# Shaping a minibinder against a GNAT family acetyltransferase

A tryptophan on one of the target's helices marks this site, with strands and loops close by. The target is a GNAT family acetyltransferase, and the binder is a 69-residue helical miniprotein with an extended loop. All structures and binding outcomes here come from computer prediction, not measurement.

Target sequence: MVLYSDRLLMRPVCQTDLEDLFAIYGDPETNRFNPAGPFPNIQYAESVMAGWLKHWNEHGFGVWAIATQKEPENVIGFGGLSLFQFEGKTMNNLGYRLSTASWGKGYATEFSKRALSFGFVELGFEQISARVRENHLASIQVLKKSGFRNEKKIQDVMDAPASLLFQISKTEWEASAAIA

Starting binder: MTVEEMREKAEEAIKEVASRLGVSPYGNDPDDSSELADLYLRLIKTEDEEEIRRFLDRALELLEEAKKQ

Backbone model:
């Protein structure tokens, strides 16, 4: 399913996105706050891609390739909704990563808002979560601008800064849309 | 146990955890890595025996937690 926002096009990730996946996730700059660092090789990216495709096949939602509508063939990043296990519960998680060339244009917030709309309206989710390293201030602002609340701090990855768990309920999302 | 054996055992544990939880050992999320996916990526990148031992210990701990579900 292809989604649109004011400036973006979001289509389900596919195998031909492999080179773009590796280019973006192998870049040290997009991994500044990722404890494990960049992907070491394209074989690792291939394994990640296989998992993302399996998620789509099994659940009917997953990771989108993101481009601008003006340059639909030029992938600028990846983002999506995915299943995440936390404290024995399955949660619906929002995540994204954009190429460095696309930063500073409000694309992450635009994507996040469109993905929330899809998750709440089309998929019927009751709650959506996101995680961000506490030192990743730019990403924290994206989540706040998208309507998420900081729920708690979690120590989830060894030898790394804590993550902040953000959440937004369908009710909260509907209330924020009504105020606009 | 050799370094190679520790790495193989850690990898096996990680994949078993992923199977039990119904998630990808490489991560479902396009940005914020799960503990499991982070552990796996670090495991394959490191040559440090002490780090590999720590990663094996953590992988086995996660496996014990997954078995309780």
């Amino acid at each position: 399913m292809v989604l649109y926002s004011d400036r973006l096009l979001m289509r389900p990730v596919c195998q031909t996105d492999l080179e773009d996946l590796f280019a973006i996730y192998g870049d040290p700059e997009t991994n500044r706050f990722n404890p494990a660092g960049p992907f070491p090789n394209i074989q690792y990216a291939e394994s990640v891609m296989a998992g993302w495709l399996k998620h789509w096949n099994e659940h009917g939602f997953g990771v989108w390739a993101i481009a601008t509508q003006k340059e639909p063939e030029n992938v600028i990043g990846f983002g999506g909704l995915s299943l995440f296990q936390f404290e024995g519960k399955t949660m619906n998680n929002l995540g994204y990563r954009l190429s460095t060339a696309s930063w500073g244009k409000g694309y992450a917030t635009e994507f996040s808002k469109r993905a929330l709309s899809f998750g709440f309206v089309e998929l019927g989710f009751e709650q959506i979560s996101a995680r961000v390293r506490e030192n990743h201030l730019a990403s924290i602002q994206v989540l706040k601008k998208s309507g998420f609340r900081n729920e708690k701090k979690i120590q989830d990855v060894m030898d790394a800064p804590a993550s902040l768990l953000f959440q937004i309920s369908k009710t909260e999302w509907e209330a924020s849309a009504a105020i606009a | 146990m050799t370094v190679e054996e520790m790495r193989e055992k850690a990898e096996e544990a990680i994949k078993e955890v992923a199977s039990r939880l119904g998630v990808s050992p490489y991560g479902n999320d396009p940005d914020d890595s799960s503990e499991l996916a982070d552990l796996y990526l670090r495991l394959i990148k490191t040559e440090d025996e002490e780090e590999i031992r720590r990663f094996l210990d953590r992988a086995l701990e996660l496996l014990e937690e997954a078995k309780k579900q």

The binder's loop lies across the target's Trp52 and reaches Arg97 and Arg131, while its second and third helices meet Tyr44 and Met158. Each candidate makes substitutions in the template, the best binder so far, and is compared with it.

## Leu21→Phe and Ile44→Gln

The binder's Leu21 rests against the target's Gln85, and its Ile44 against the target's Tyr44. Would Leu21→Phe with Ile44→Gln hurt the predicted grip?

Yes, it would weaken. Both new residues keep the same partners, so the contacts explain little. Polar glutamine may suit the tyrosine ring less well, but either substitution could be responsible.

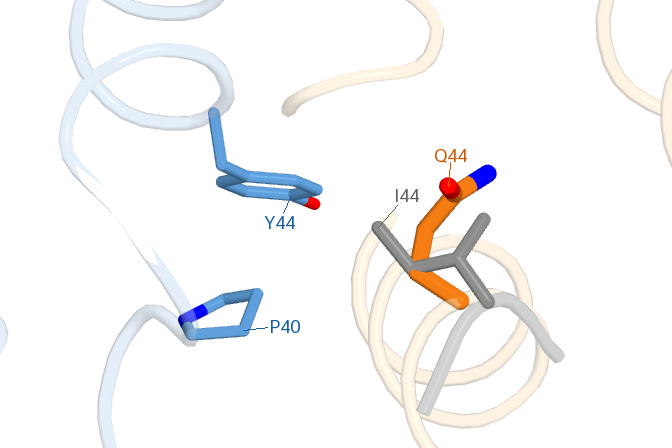
Ile44→Gln near the target's Pro40 and Tyr44, with the old side chain gray, the new one orange and target residues blue. Here and below, any dashes link polar atoms that lie close in one sampled model; the discussion ignores those that don't recur across predictions.

## Ser34→Thr

The binder's loop residue Ser34 only grazes the target's Phe84 and Arg131. How does Ser34→Thr compare with the template?

It falls short in predicted affinity. Threonine settles against Phe84, while the binder's Asn28 loses a hydrogen bond to the target's Leu83 backbone. The added methyl may nudge the loop unfavorably.

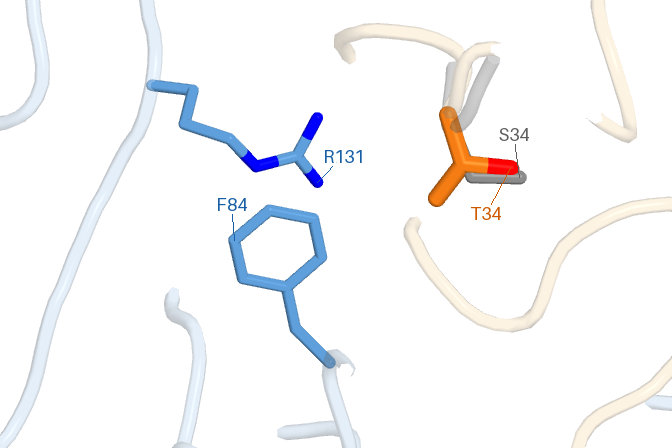
Ser34→Thr with the target's Phe84 and Arg131.

## Ser33→Pro

The backbone of the binder's Ser33 hydrogen-bonds to the target's Arg131. Is binding gained or reduced with Ser33→Pro?

Gained, the model predicts, and this becomes the template. Proline meets the target's Asn34, although the Arg131 bond and the Asn28 bond to Leu83 disappear. Its ring restricts the backbone and may hold the loop in a useful shape.

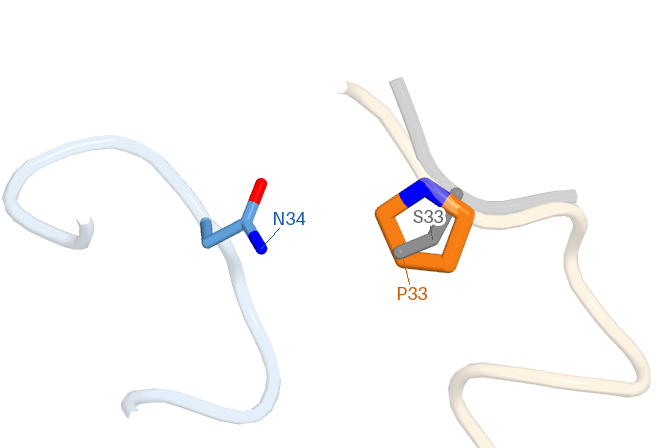
Ser33→Pro with the target's Asn34.

## Gly27→Phe and Glu35→Arg

In the binder, loop residue Gly27 brushes the target's Trp52, and Glu35 on the second helix touches the target's Asp156. Which way does binding move with Gly27→Phe and Glu35→Arg?

Sharply downward in the prediction. The model cannot place this candidate reliably, so its contacts are unknown. A ring may not fit where glycine sat, though the charge reversal could also matter.

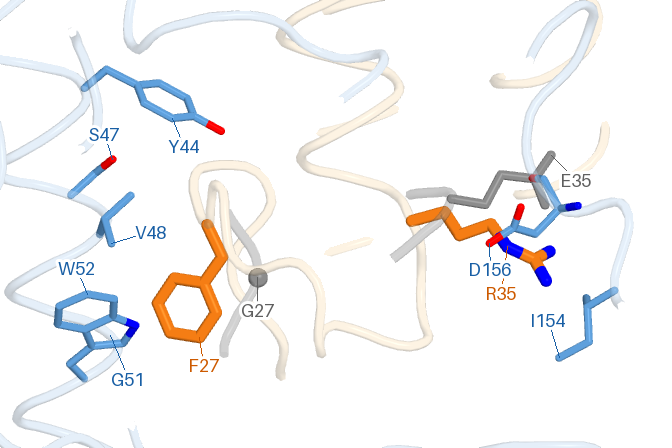
Gly27→Phe and Glu35→Arg with target residues including Trp52 and Asp156.

## Asp32→Gln

The binder's Asp32 forms a salt bridge with the target's Arg133 and a backbone hydrogen bond with Arg131. Would Asp32→Gln loosen the modelled hold?

No, it should stay about level, and the template stands. Glutamine keeps the backbone bond, lies along target residues 131 to 133, and hydrogen-bonds to Ser163 and the Arg133 backbone. These contacts may offset the lost charge pairing.

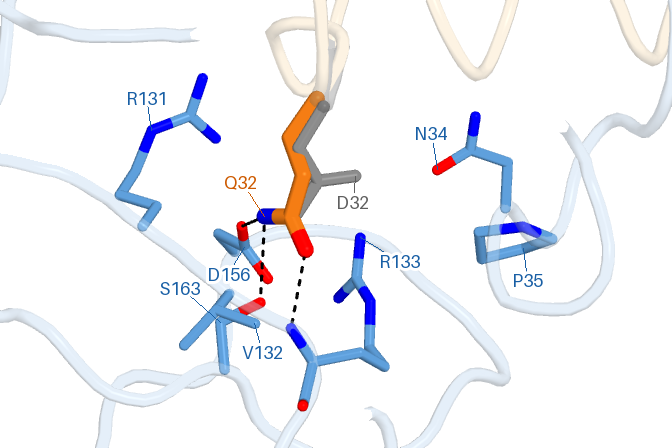
Asp32→Gln with the target's Arg131, Arg133 and Ser163.

## Arg58→His

Arg58, on the binder's third helix, leans against the target's Met158. How does Arg58→His measure up?

Its computed affinity is lower than the template's. Histidine still touches Met158, so the contacts offer no clear cause. Arginine's long, flexible chain may cover the methionine better.

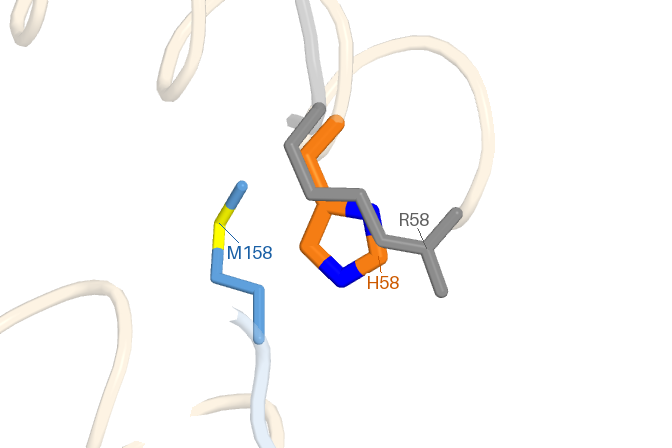
Arg58→His with the target's Met158.

## Asn28→His and Pro33→Ser

In the binder's loop, Asn28 contacts the target's His55, and Pro33 the target's Asn34. Does pairing Asn28→His with Pro33→Ser gain or reduce binding?

Predicted binding is greatly reduced. Histidine keeps the His55 contact, but serine only skims the target's Arg131 and Arg133, and the binder's Asp31 loses its salt bridge to Arg97. Undoing the proline probably contributes, though histidine's share is unknown.

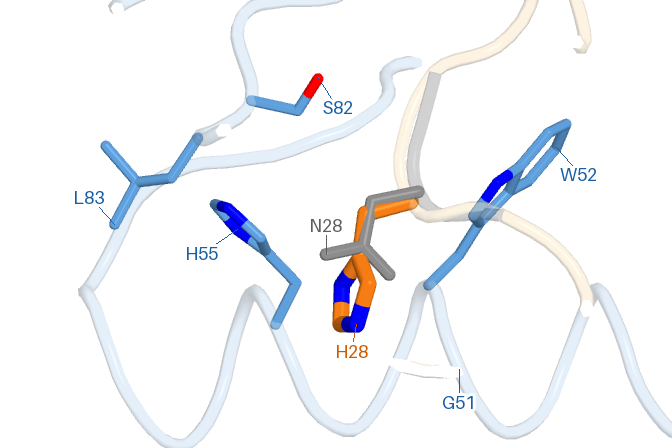
Asn28→His with the target's Trp52, His55 and Leu83.

## Asn28→Ala and Glu35→Leu

The binder's Asn28 and Glu35 touch the target's His55 and Asp156, respectively. In which direction do Asn28→Ala and Glu35→Leu take binding?

Steeply downward, according to the model. Alanine makes only glancing contact around His55, as does leucine near Asp156. Removing two polar side chains seems to loosen both spots, but their effects cannot be separated.

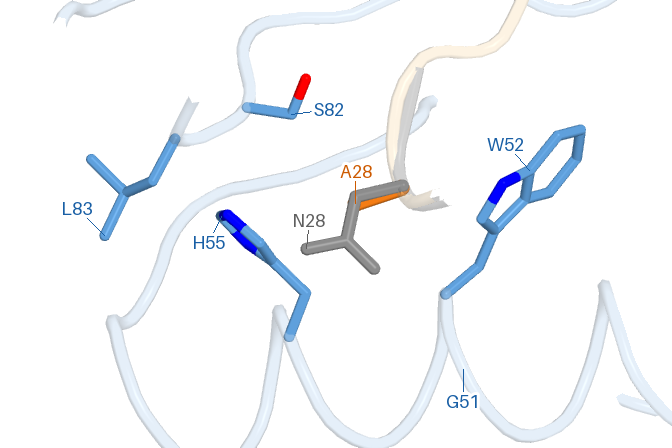
Asn28→Ala with the target's Trp52, His55 and Ser82.

## Val23→Ile and Asp32→Phe

The binder's loop residue Val23 hardly reaches the target's Gln85, while its Asp32 bonds to Arg131 and Arg133. Would Val23→Ile with Asp32→Phe harm the grip?

Yes, weaker binding is predicted. Isoleucine stays peripheral, and phenylalanine covers the target's Arg131, Val132, Arg133 and Ser163 without polar bonds. Unlike glutamine, it cannot replace the salt bridge with side-chain hydrogen bonds, making it the likelier cause.

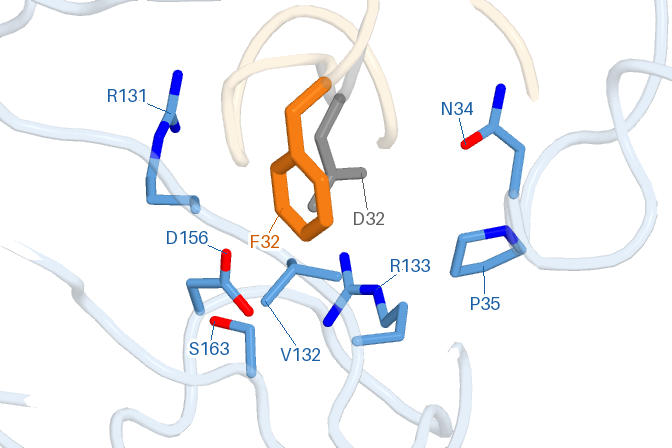
Asp32→Phe with the target's Arg131, Val132, Arg133 and Ser163.

## Asp31→Gly and Asp38→Ala

The binder's Asp31 touches the target's Gly95 and Tyr96 and holds Arg97 by a salt bridge and a backbone hydrogen bond. Its Asp38, on the second helix, touches Val157 and bonds to the Ala36 backbone. How does Asp31→Gly with Asp38→Ala compare?

It outperforms the template in the prediction and replaces it. Glycine keeps only the backbone bond, and alanine only the Val157 contact. Meanwhile, the binder's Gly27 gains a backbone bond to Trp52, and its Asp32 a salt bridge to Arg131. Glycine may let the loop settle, and alanine suits a helix beside valine, but neither can be credited alone.

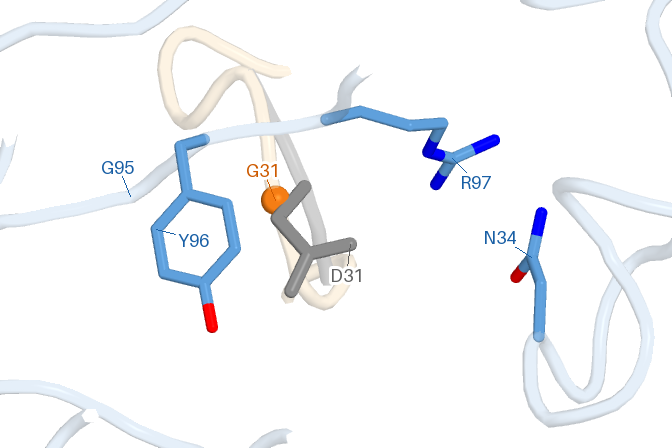
Asp31→Gly with the target's Gly95, Tyr96 and Arg97.

## Tyr26→Gln and Asp29→Phe

The binder's Tyr26 lies against the target's Tyr44, Ser47 and Val48. Its Asp29 hydrogen-bonds to Asn93 and pairs with Arg131. Is binding gained or reduced with Tyr26→Gln and Asp29→Phe?

Reduced, by a large predicted margin. Glutamine keeps tyrosine's neighbors and bonds to Ser47, but phenylalanine trades both polar links for contact with the target's Phe84. The loop's backbone bonds to Trp52 and Arg97 also vanish, suggesting that the pair unsettles it.

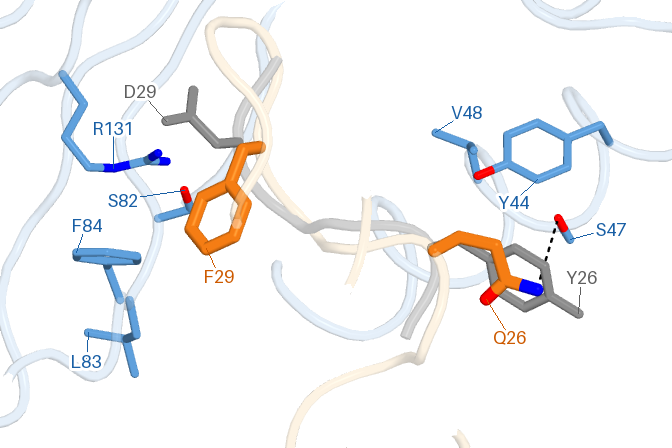
Tyr26→Gln and Asp29→Phe with the target's Tyr44, Ser47, Val48, Phe84 and Arg131.

## Arg42→Gln

Arg42, on the binder's second helix, touches the target's Ala36 and hydrogen-bonds to the Met158 backbone. Which way does Arg42→Gln shift binding?

Neither way appreciably, in the model, so the template stays. Glutamine retains the Ala36 contact without the hydrogen bond, which suggests that neither this bond nor the charge is essential.

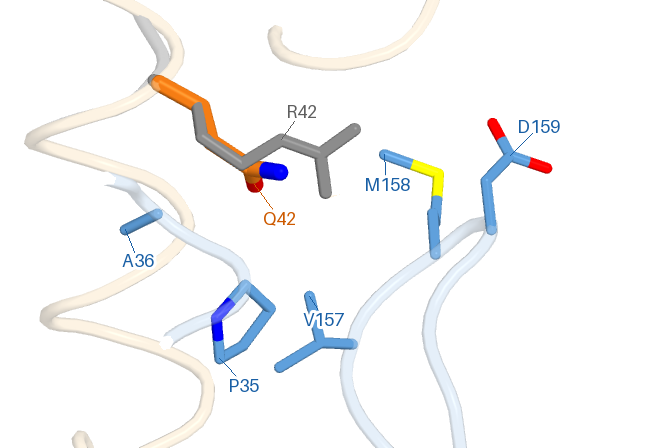
Arg42→Gln with the target's Ala36, Met158 and Asp159.

## Asn28→Ser and Ala37→Ser

The binder's Asn28 meets the target's His55, while Ala37 on its second helix scarcely touches Tyr44. Would Asn28→Ser with Ala37→Ser hurt?

No, predicted binding holds steady, and the template is kept. Both serines touch the target lightly, and the binder's Gly27 loses its bond to Trp52. Close contact with His55 therefore looks dispensable, so its loss alone is unlikely to explain the earlier drop with alanine and leucine.

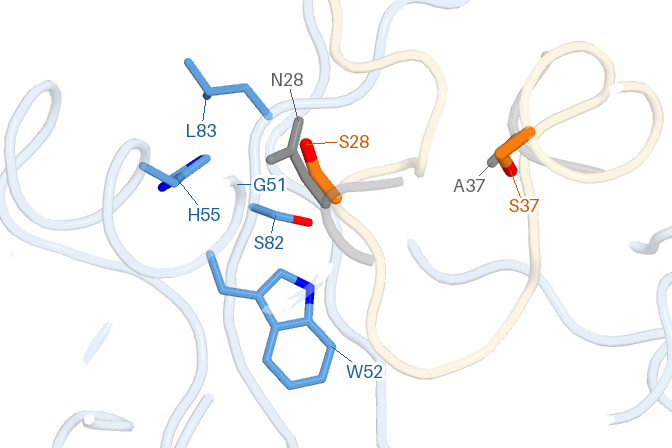
Asn28→Ser and Ala37→Ser, with the target's Trp52, His55 and Ser82 drawn.

## Asp32→Trp and Arg42→Trp

The binder's Asp32 now pairs with the target's Arg131 and Arg133 and bonds to Ser163, while its Arg42 contacts Ala36 and Met158. How does Asp32→Trp with Arg42→Trp fare?

Its predicted affinity falls far short of the template's. The binder shifts, pulling its Tyr26 off the target helix. Its Trp42 nestles among the target's Pro35, Ala36, Val157 and Met158, but Trp32 merely brushes Phe84. Lost polar bonds and added bulk may both contribute.

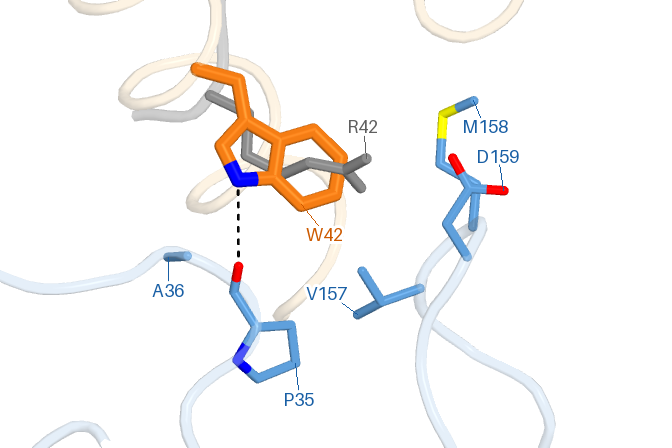
Arg42→Trp with the target's Pro35, Ala36, Val157 and Met158.

## Ala38→Ser

The binder's Ala38 sits against the target's Val157. Does Ala38→Ser gain or reduce binding?

Neither; computed binding is about unchanged, and alanine stays. Serine keeps the Val157 contact, suggesting that either small side chain fits.

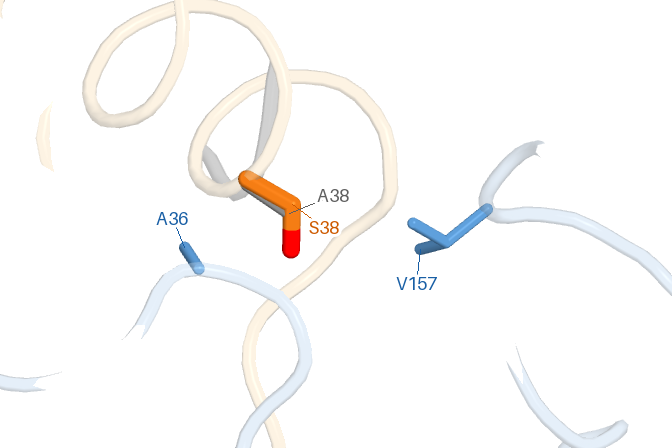
Ala38→Ser with the target's Ala36 and Val157.

## Tyr26→Trp

The binder's Tyr26 covers the target's Tyr44, Ser47 and Val48. Where does Tyr26→Trp send binding?

Downward, the model predicts. Tryptophan touches the same residues, but the backbone bond to the target's Trp52 passes from the binder's Gly27 to Asn28. The larger ring may displace the loop.

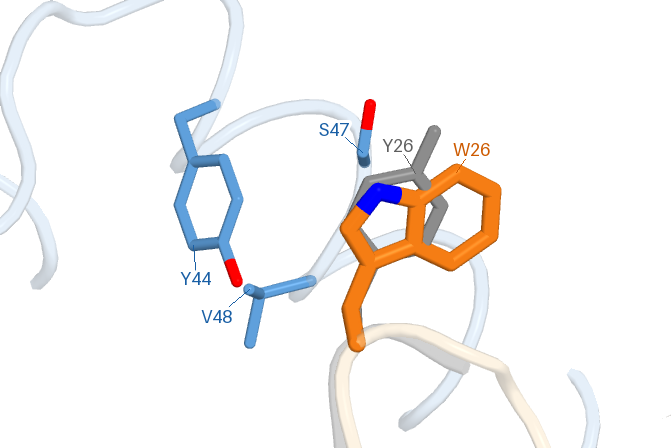
Tyr26→Trp with the target's Tyr44, Ser47 and Val48.

## What the target wants

The best design carries Asp31→Gly, Ser33→Pro and Asp38→Ala. It is predicted to bind far better than the starting binder, with a confidently modelled interface.

Final binder: MTVEEMREKAEEAIKEVASRLGVSPYGNDPGDPSELAALYLRLIKTEDEEEIRRFLDRALELLEEAKKQ

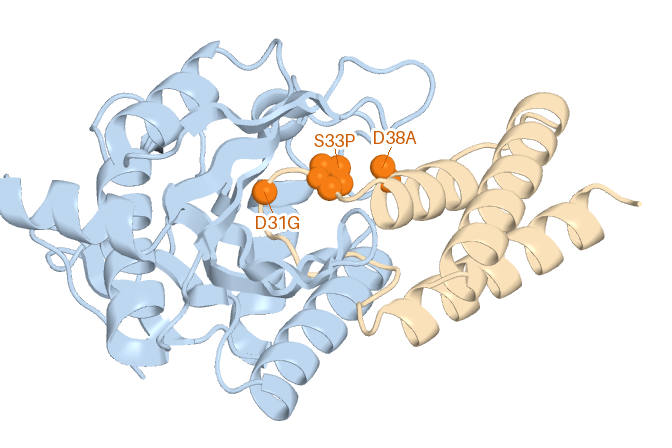
The final complex, with the target pale blue, the binder pale orange and side chains that differ from the start as orange spheres.

The predictions favor a closely fitted loop. In the binder, Tyr26 covers the target helix, Gly27 and Gly31 make backbone bonds to Trp52 and Arg97, and Pro33 probably steadies the turn. Asp29 pairs with the target's Arg131, while position 32 suits a polar residue, aspartate or glutamine, facing Arg131 and Arg133.

On the binder's helices, the predictions favor a small residue at 38 beside the target's Val157 and arginine over histidine at 58 against Met158; position 42 accepts glutamine. The binder's Pro30, Leu41, Lys45 and Phe55 also carry the interface but are never varied.

The predictions discourage added bulk in the loop: every candidate introducing a new aromatic ring there fares worse, although most carry a second substitution. Replacing Glu35 also warrants caution, with the same caveat.